Designing a nanobody against tRNA 2-thiouridine synthesizing protein B

Our target was tRNA 2-thiouridine synthesizing protein B from the Methanosarcinaceae, or possibly one domain of it. The binder was a nanobody, numbered here sequentially along its chain rather than by an antibody convention. Every structure and outcome you will meet was computed, and none was measured.

The target sequence was: MIMSKVHQKKRSYENGGILKDVFLLTKSPDHVRTRLCWRLITQSENVVLYLTGDGVYNLLCPSVQKLPPKKILVCKEDQKARGVQIEGIVITLIDFYDRMIEDIMDEKNKVYVF

The starting nanobody was: QVQLAETGGGLVQPGGARTLSCAASESIDSMNLIGWYRQAPGKPRELVAEISRGRSTLYGDSLKGRFTISRDNAANTVNLQMNNLAPEDTALYYCNAELYRSRKSYDYWGQGTQVTVSS

A model of the two together, with the target as the first chain:
């Protein structure tokens, strides 16, 4: 019986209370969706970027300089499996997916998946 | 305007343990991220550990298994338990808090507390 009230609250919250834009990028740098992802990132003021799968190859591209290192979280297993070795990225794999899920499930965040 | 104060640094023998504490001028529950960074002379500042409002944690790659971050809501502190310390852990340890407000991210840093590991 409270569903319509909760629904209205979520709509109002999304329009007025967004904390950050969460980007999950799984595609390689040369993918058309990757270009869209980076274009949307440049239009956002408060970004966190998660790199998984082939998305870790983006670490080798100049595009990552658009964000501070602390705003880029990388799946270490995917990074290792693809031979992508970048100094200065110090994120452990133990908590990567927990942090990602927390961000995705936070109603205040806007989520973009590529 | 969040102010952060670190305590617990000092001289420690190799293999020893130490707990650092970060006290905040506002409730730590208002911080989206709060944690610890460190900087040794001549090296870039690196992530040690951070904890989110939702209690998920991240640790720096080289620190896994020896350091534990936790929050103490009663004391309004975020604590870093450091075990099995080695000379490579010698650094200035900083508390950092990140607060998201409207579409902006605000970073606050403490002054740092020195941890020195030597025999």

The site spanned helices, strands and loops of the target. Its helical Asp98, Arg99 and Glu102 faced the nanobody's CDR2, while Leu19, Lys20, Asn46, Lys70 and Lys71 faced CDR3. A script chose the substitutions, and each step was built on and compared with the best design so far, the current lead.

We began with leucine 58 to arginine, in CDR2. The leucine rested against the target's Leu73, Asp95 and Arg99. Relative to the current lead, which was still the starting design, this made the predicted interaction weaker. No reliable pose emerged, so we can only infer why: arginine would replace a greasy contact with a positive charge beside the target's own Arg99.

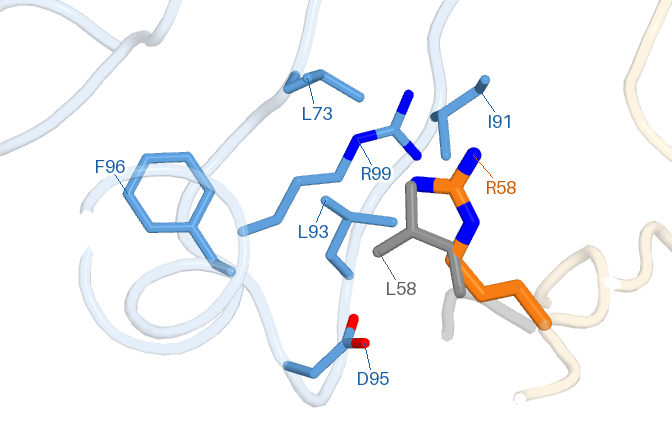
Leucine 58 to arginine near the target's Leu73, Asp95 and Arg99, with the old side chain gray, the new one orange and target residues blue. Only one of the repeated predictions is pictured each time, with dashes for its possible hydrogen bonds; the text goes by what most predictions agree on, which may be fewer bonds.

The next step paired tyrosine 59 to tryptophan in CDR2 with lysine 104 to leucine in CDR3. The tyrosine grazed the target's Val90, Ile91, Thr92 and Asp95, and the lysine just reached its Glu45. This variant's predicted binding fell short of the current lead's. Its placement was uncertain, and such faint original contacts explain little.

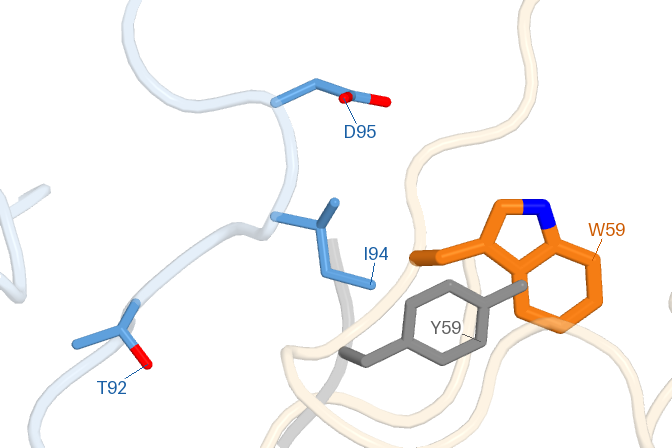
Tyrosine 59 to tryptophan, with the target's Thr92, Ile94 and Asp95.

Then came serine 56 to aspartate. This CDR2 serine lay against the target's Asp98 and hydrogen-bonded to Arg99 and Glu102. Against the current lead, the substitution was predicted to leave a poorer binder, and it could not be docked with confidence. Aspartate cannot donate a hydrogen bond as a hydroxyl does, and it would probably be repelled by the two nearby acids.

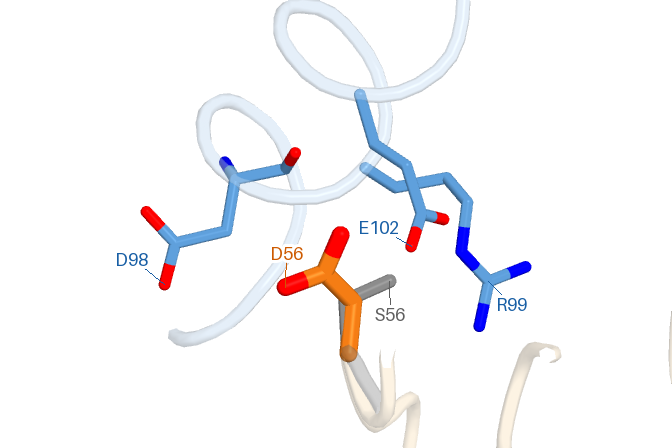
Serine 56 to aspartate, laid onto the earlier pose, with the target's Asp98, Arg99 and Glu102.

We moved along CDR2 to try serine 52 to valine, at a residue that hydrogen-bonded to the target's Glu102. The thing to know about this substitution is that it weakened the modelled interaction. No dependable complex was found. Valine has no hydroxyl and is bulkier, and either difference could have mattered.

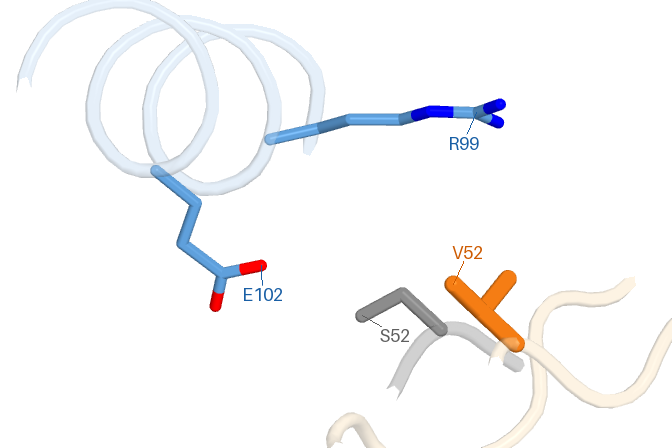
Serine 52 to valine beside the target's Arg99 and Glu102.

In CDR3 we tried tyrosine 100 to arginine. The ring sat against the target's Leu19, Lys20 and Asn46. With arginine, the complex seemed more loosely bound in the prediction, and its arrangement was unclear. A flexible, charged chain was probably a poor stand-in for a ring, particularly near the target's Lys20.

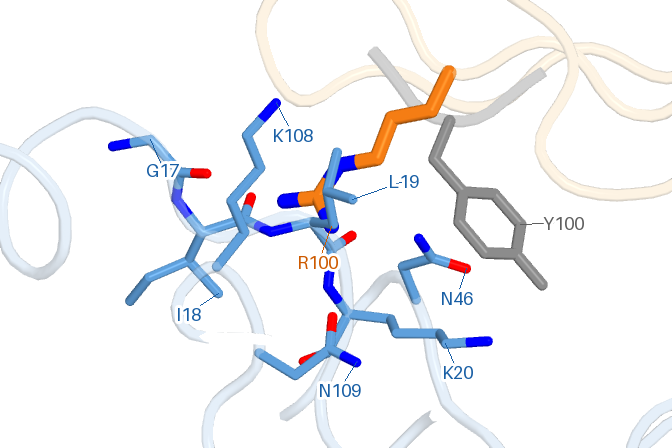
Tyrosine 100 to arginine, laid onto the earlier pose, with the target's Ile18, Leu19, Lys20 and Asn46.

Another step combined tyrosine 100 to glutamine with arginine 103 to asparagine, also in CDR3. That arginine only skimmed the target's Leu19, Glu45 and Asn46, next to the tyrosine's patch. The expected effect on affinity was detrimental, with no trustworthy pose. Losing the ring was a plausible cause again, although the second substitution may have contributed.

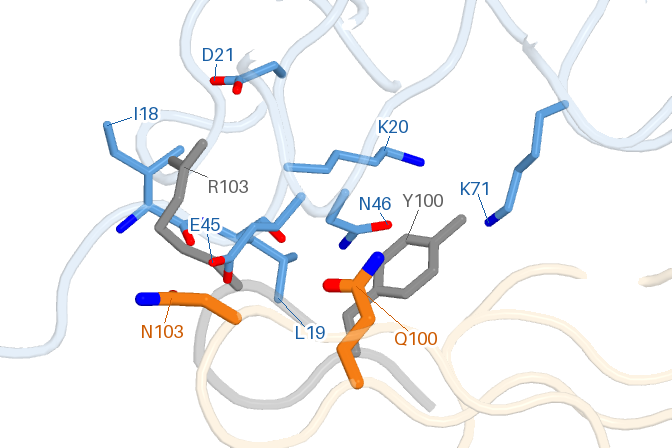
Tyrosine 100 to glutamine and arginine 103 to asparagine, with the target's Leu19, Lys20, Glu45 and Asn46.

We returned to the residue bonded to the target's Glu102, with serine 52 to alanine. Relative to the current lead, the computed interaction was weaker, and the binding mode was unresolved. Alanine removes the hydroxyl without adding bulk, so the lost hydrogen bond became the likelier explanation for both alanine and valine.

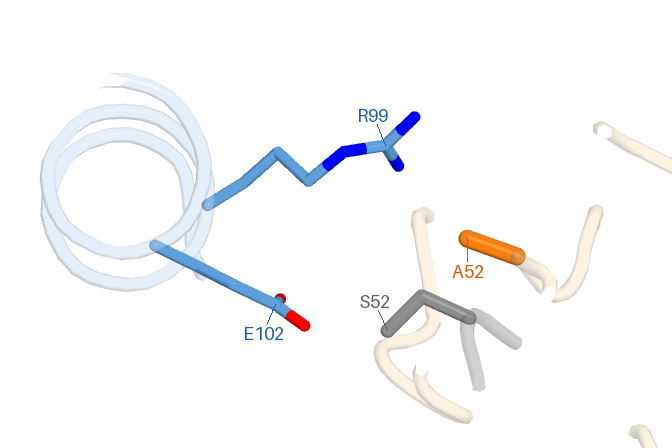
Serine 52 to alanine beside the target's Arg99 and Glu102.

In CDR1 came leucine 33 to phenylalanine, where the leucine brushed the target's Arg99. The variant was predicted to underperform the current lead, and it found no convincing position. The ring may have crowded the interface, but the contacts did not settle that.

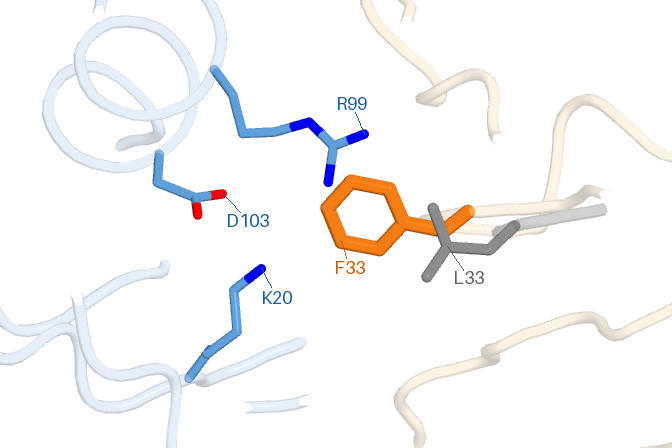
Leucine 33 to phenylalanine, with the target's Lys20, Arg99 and Asp103.

Next we took serine 56 to asparagine together with leucine 58 to glutamine. The serine bonded to the target's Arg99 and Glu102, and the leucine covered Leu73, Asp95 and Arg99. Against the current lead, the pair gave a poorer predicted binder whose pose remained doubtful. Either the missing hydroxyl or the missing hydrophobic contact could have been responsible.

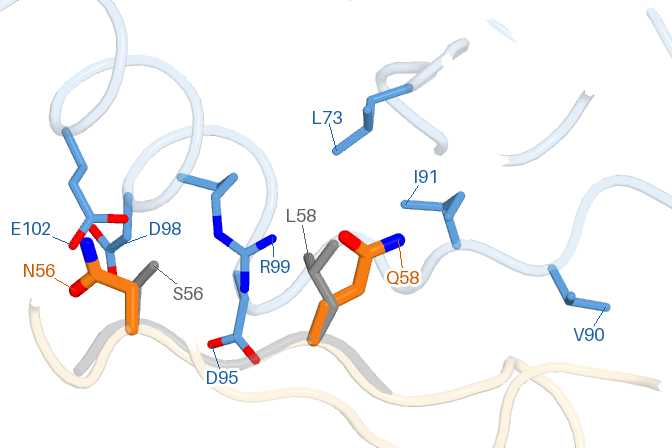
Serine 56 to asparagine and leucine 58 to glutamine, laid onto the earlier pose, with the target's Leu73, Asp95, Arg99 and Glu102.

Serine 56 to aspartate then reappeared, alongside glutamate 98 to threonine. The serine's partners were unchanged, and the CDR3 glutamate formed a salt bridge with the target's Lys71. What matters here is that the pair weakened the predicted interaction, leaving no credible pose. The aspartate had already done that alone, so we learned little about the threonine.

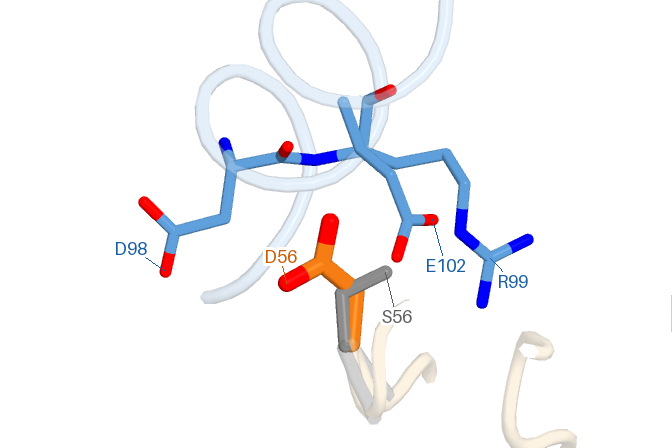
Serine 56 to aspartate, laid onto the earlier pose, with the target's Asp98, Arg99 and Glu102.

We followed with arginine 55 to asparagine and serine 56 to proline, both in CDR2. The arginine made only marginal contact with the target's Glu102, while the serine bonded to Arg99 through both backbone and side chain. With these, the modelled complex seemed looser, and its geometry was uncertain. Proline lacks both a hydroxyl and a backbone NH, which made it a suspect, though it was never tested alone.

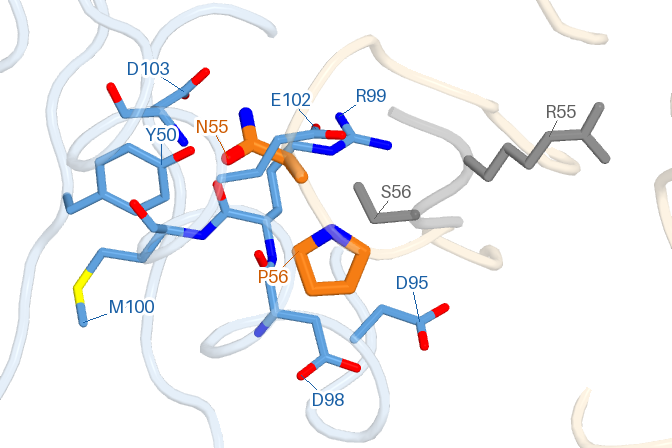
Arginine 55 to asparagine and serine 56 to proline, laid onto the earlier pose, with the target's Asp98, Arg99 and Glu102.

The next step joined glutamate 50 to aspartate in CDR2 with serine 105 to leucine in CDR3. The glutamate formed a salt bridge with the target's Arg99, and the serine scarcely met its Asn46 and Lys71. The expected effect on affinity was strongly beneficial, and this variant became the current lead. Asp50 kept the salt bridge, and Leu105 settled against the target's Leu19, Lys20 and Asn46. The pose shifted: the nanobody's Ser56 gained a backbone hydrogen bond to the target's Glu102, while its Gly54 lost one to Glu102 and its Thr57 lost one to Asp95. Added hydrophobic packing and a shorter acid may both have helped, but we could not separate them.

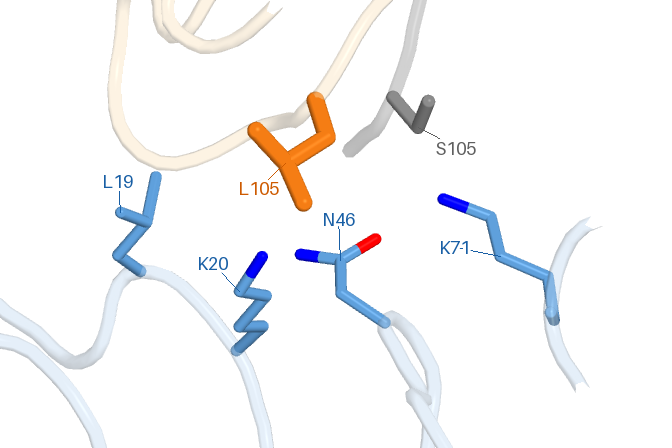
Serine 105 to leucine, with the target's Leu19, Lys20, Asn46 and Lys71.

On that design we tried glutamate 98 to serine, at the acid paired with the target's Lys71. Relative to the current lead, the predicted interaction was far weaker, and no pose could be trusted. Serine, like the earlier threonine, is short and neutral, which suggested that the target's neighbouring lysines needed a negative charge within reach.

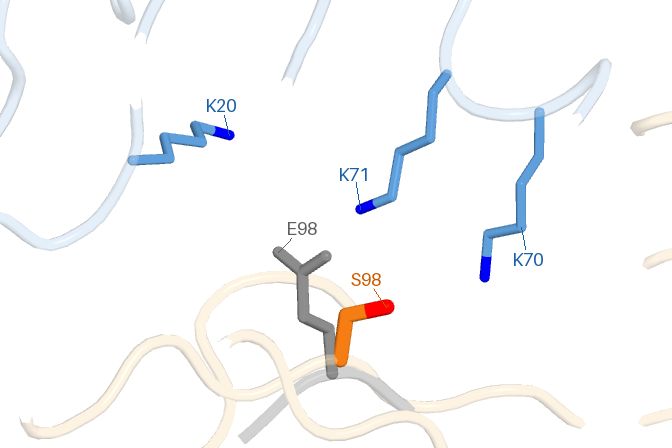
Glutamate 98 to serine, laid onto the earlier pose, with the target's Lys20, Lys70 and Lys71.

Then came serine 52 to asparagine with arginine 53 to phenylalanine, in CDR2. The serine bonded to the target's Glu102, and the arginine lay near a like charge, the target's Lys108. This variant's computed binding fell far below the current lead's. Yet Asn52 hydrogen-bonded to the target's Lys20, Glu102 and Asp103 and leaned on Arg99, while Phe53 met Ile18. In CDR3, Tyr100 gained contact with the target's Asn46, but Leu105 lost Lys20 and Asn46. That loss may have mattered, though the contacts did not fully explain the drop. Extra hydrogen bonds were no guarantee of a better prediction.

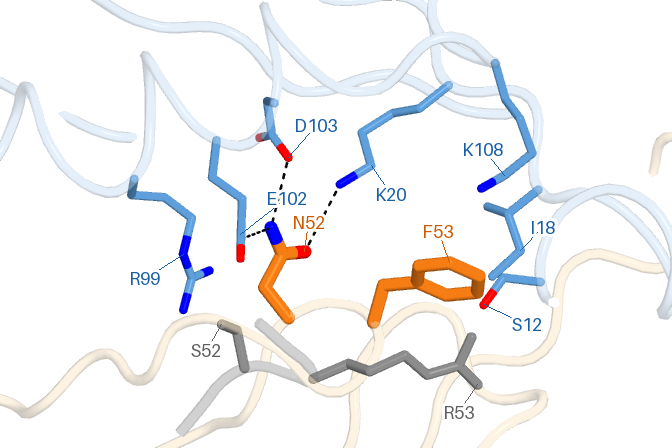
Serine 52 to asparagine and arginine 53 to phenylalanine, with the target's Ile18, Lys20, Glu102, Asp103 and Lys108.

We next tried arginine 55 to glycine, where the arginine hardly reached the target's Glu102. Against the current lead, this was predicted to give a better binder, and it was carried forward. The glycine's contact was just as marginal, so the interface offered no explanation. Perhaps glycine's flexibility eased the CDR2 turn.

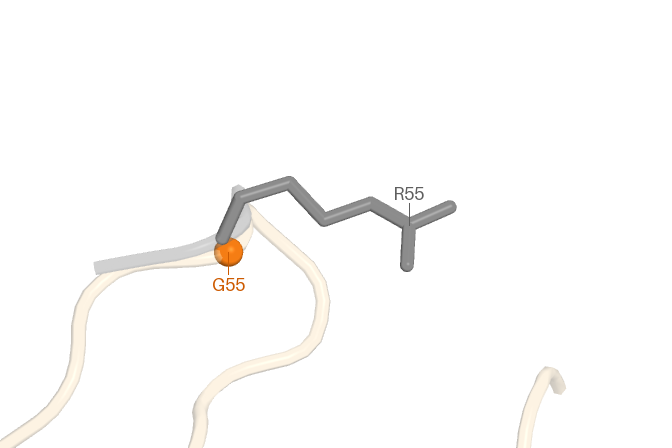
Arginine 55 to glycine, with no target residue close enough to be drawn.

Another step paired tyrosine 100 to phenylalanine with leucine 105 to phenylalanine. By now the tyrosine rested on the target's Ile18 and Leu19, and the leucine on its Asn46. The point to take away is that the pair greatly weakened the predicted interaction, with no well-defined complex. The tyrosine's hydroxyl may have mattered as well as its ring, or a ring at 105 may have been too large.

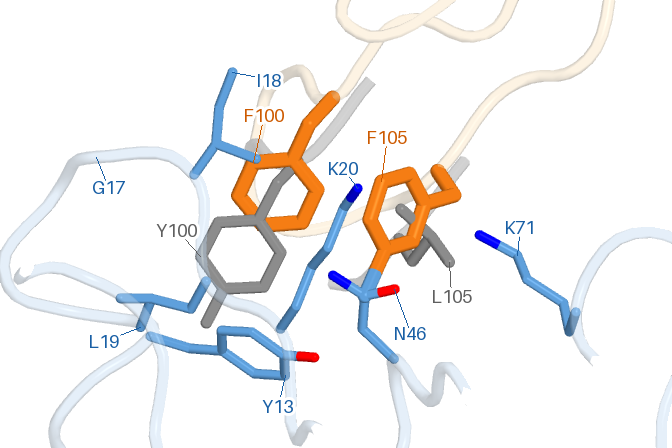
Tyrosine 100 and leucine 105, each to phenylalanine, with the target's Ile18, Leu19, Lys20 and Asn46.

Back in CDR2 we tried serine 56 to threonine. The serine now bonded to the target's Arg99 and Glu102 through both backbone and side chain. With threonine, the modelled complex seemed more tightly bound, and it became the current lead. Thr56 kept those bonds and added packing against Glu102, while the nanobody's Asp107 and Trp109 came to rest on the target's Lys70. Unlike aspartate, asparagine or proline, threonine preserves the hydroxyl, and its extra methyl probably improved the fit.

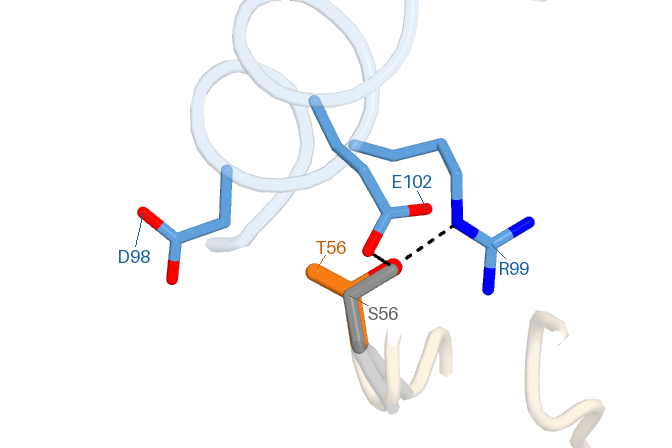
Serine 56 to threonine, with the target's Asp98, Arg99 and Glu102.

Then we took aspartate 50 to glycine, at the salt bridge with the target's Arg99. The expected effect on affinity was severely detrimental, and the nanobody could not be placed reliably. Both glutamate and aspartate had made that bridge, so losing the charge was the likely cause.

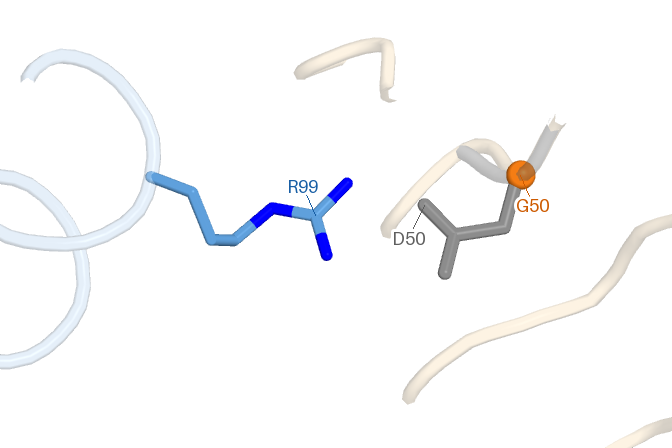
Aspartate 50 to glycine, laid onto the earlier pose, with the target's Arg99.

The best design overall therefore carried glutamate 50 to aspartate, arginine 55 to glycine, serine 56 to threonine and serine 105 to leucine. It was predicted to bind far better than the start, although its modelled interface was only moderately confident.

Its sequence was: QVQLAETGGGLVQPGGARTLSCAASESIDSMNLIGWYRQAPGKPRELVADISRGGTTLYGDSLKGRFTISRDNAANTVNLQMNNLAPEDTALYYCNAELYRSRKLYDYWGQGTQVTVSS

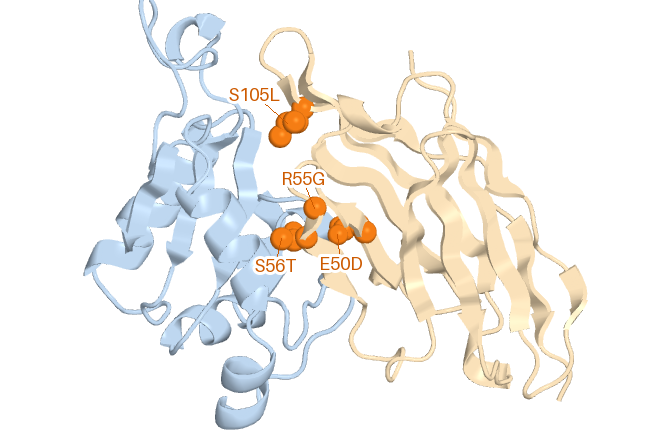
The final complex, with the target pale blue, the nanobody pale orange and side chains that differ from the start as orange spheres.

So what did this target want? The predictions favored acids opposite its basic residues: the nanobody's Asp50 against Arg99, its Glu98 against Lys70 and Lys71, and, though we never varied them, its Asp107 against Lys70 and Asp61 against Lys76. Facing the target's Arg99 and Glu102, they favored small hydroxyl side chains, serine at 52 and threonine at 56, with glycine at 55 and leucine at 58 nearby. In CDR3 they favored Tyr100, which lay on the target's Leu19 and hydrogen-bonded to the backbone of Ile18, and probably Leu105, against Lys20 and Asn46.

The predictions argued against removing the charge at nanobody positions 50 or 98, dropping the hydroxyl at 52 or 56, putting arginine at 58 or 100, and putting phenylalanine at 33. They favored keeping the salt bridges and hydroxyl bonds intact and adding modest packing around them.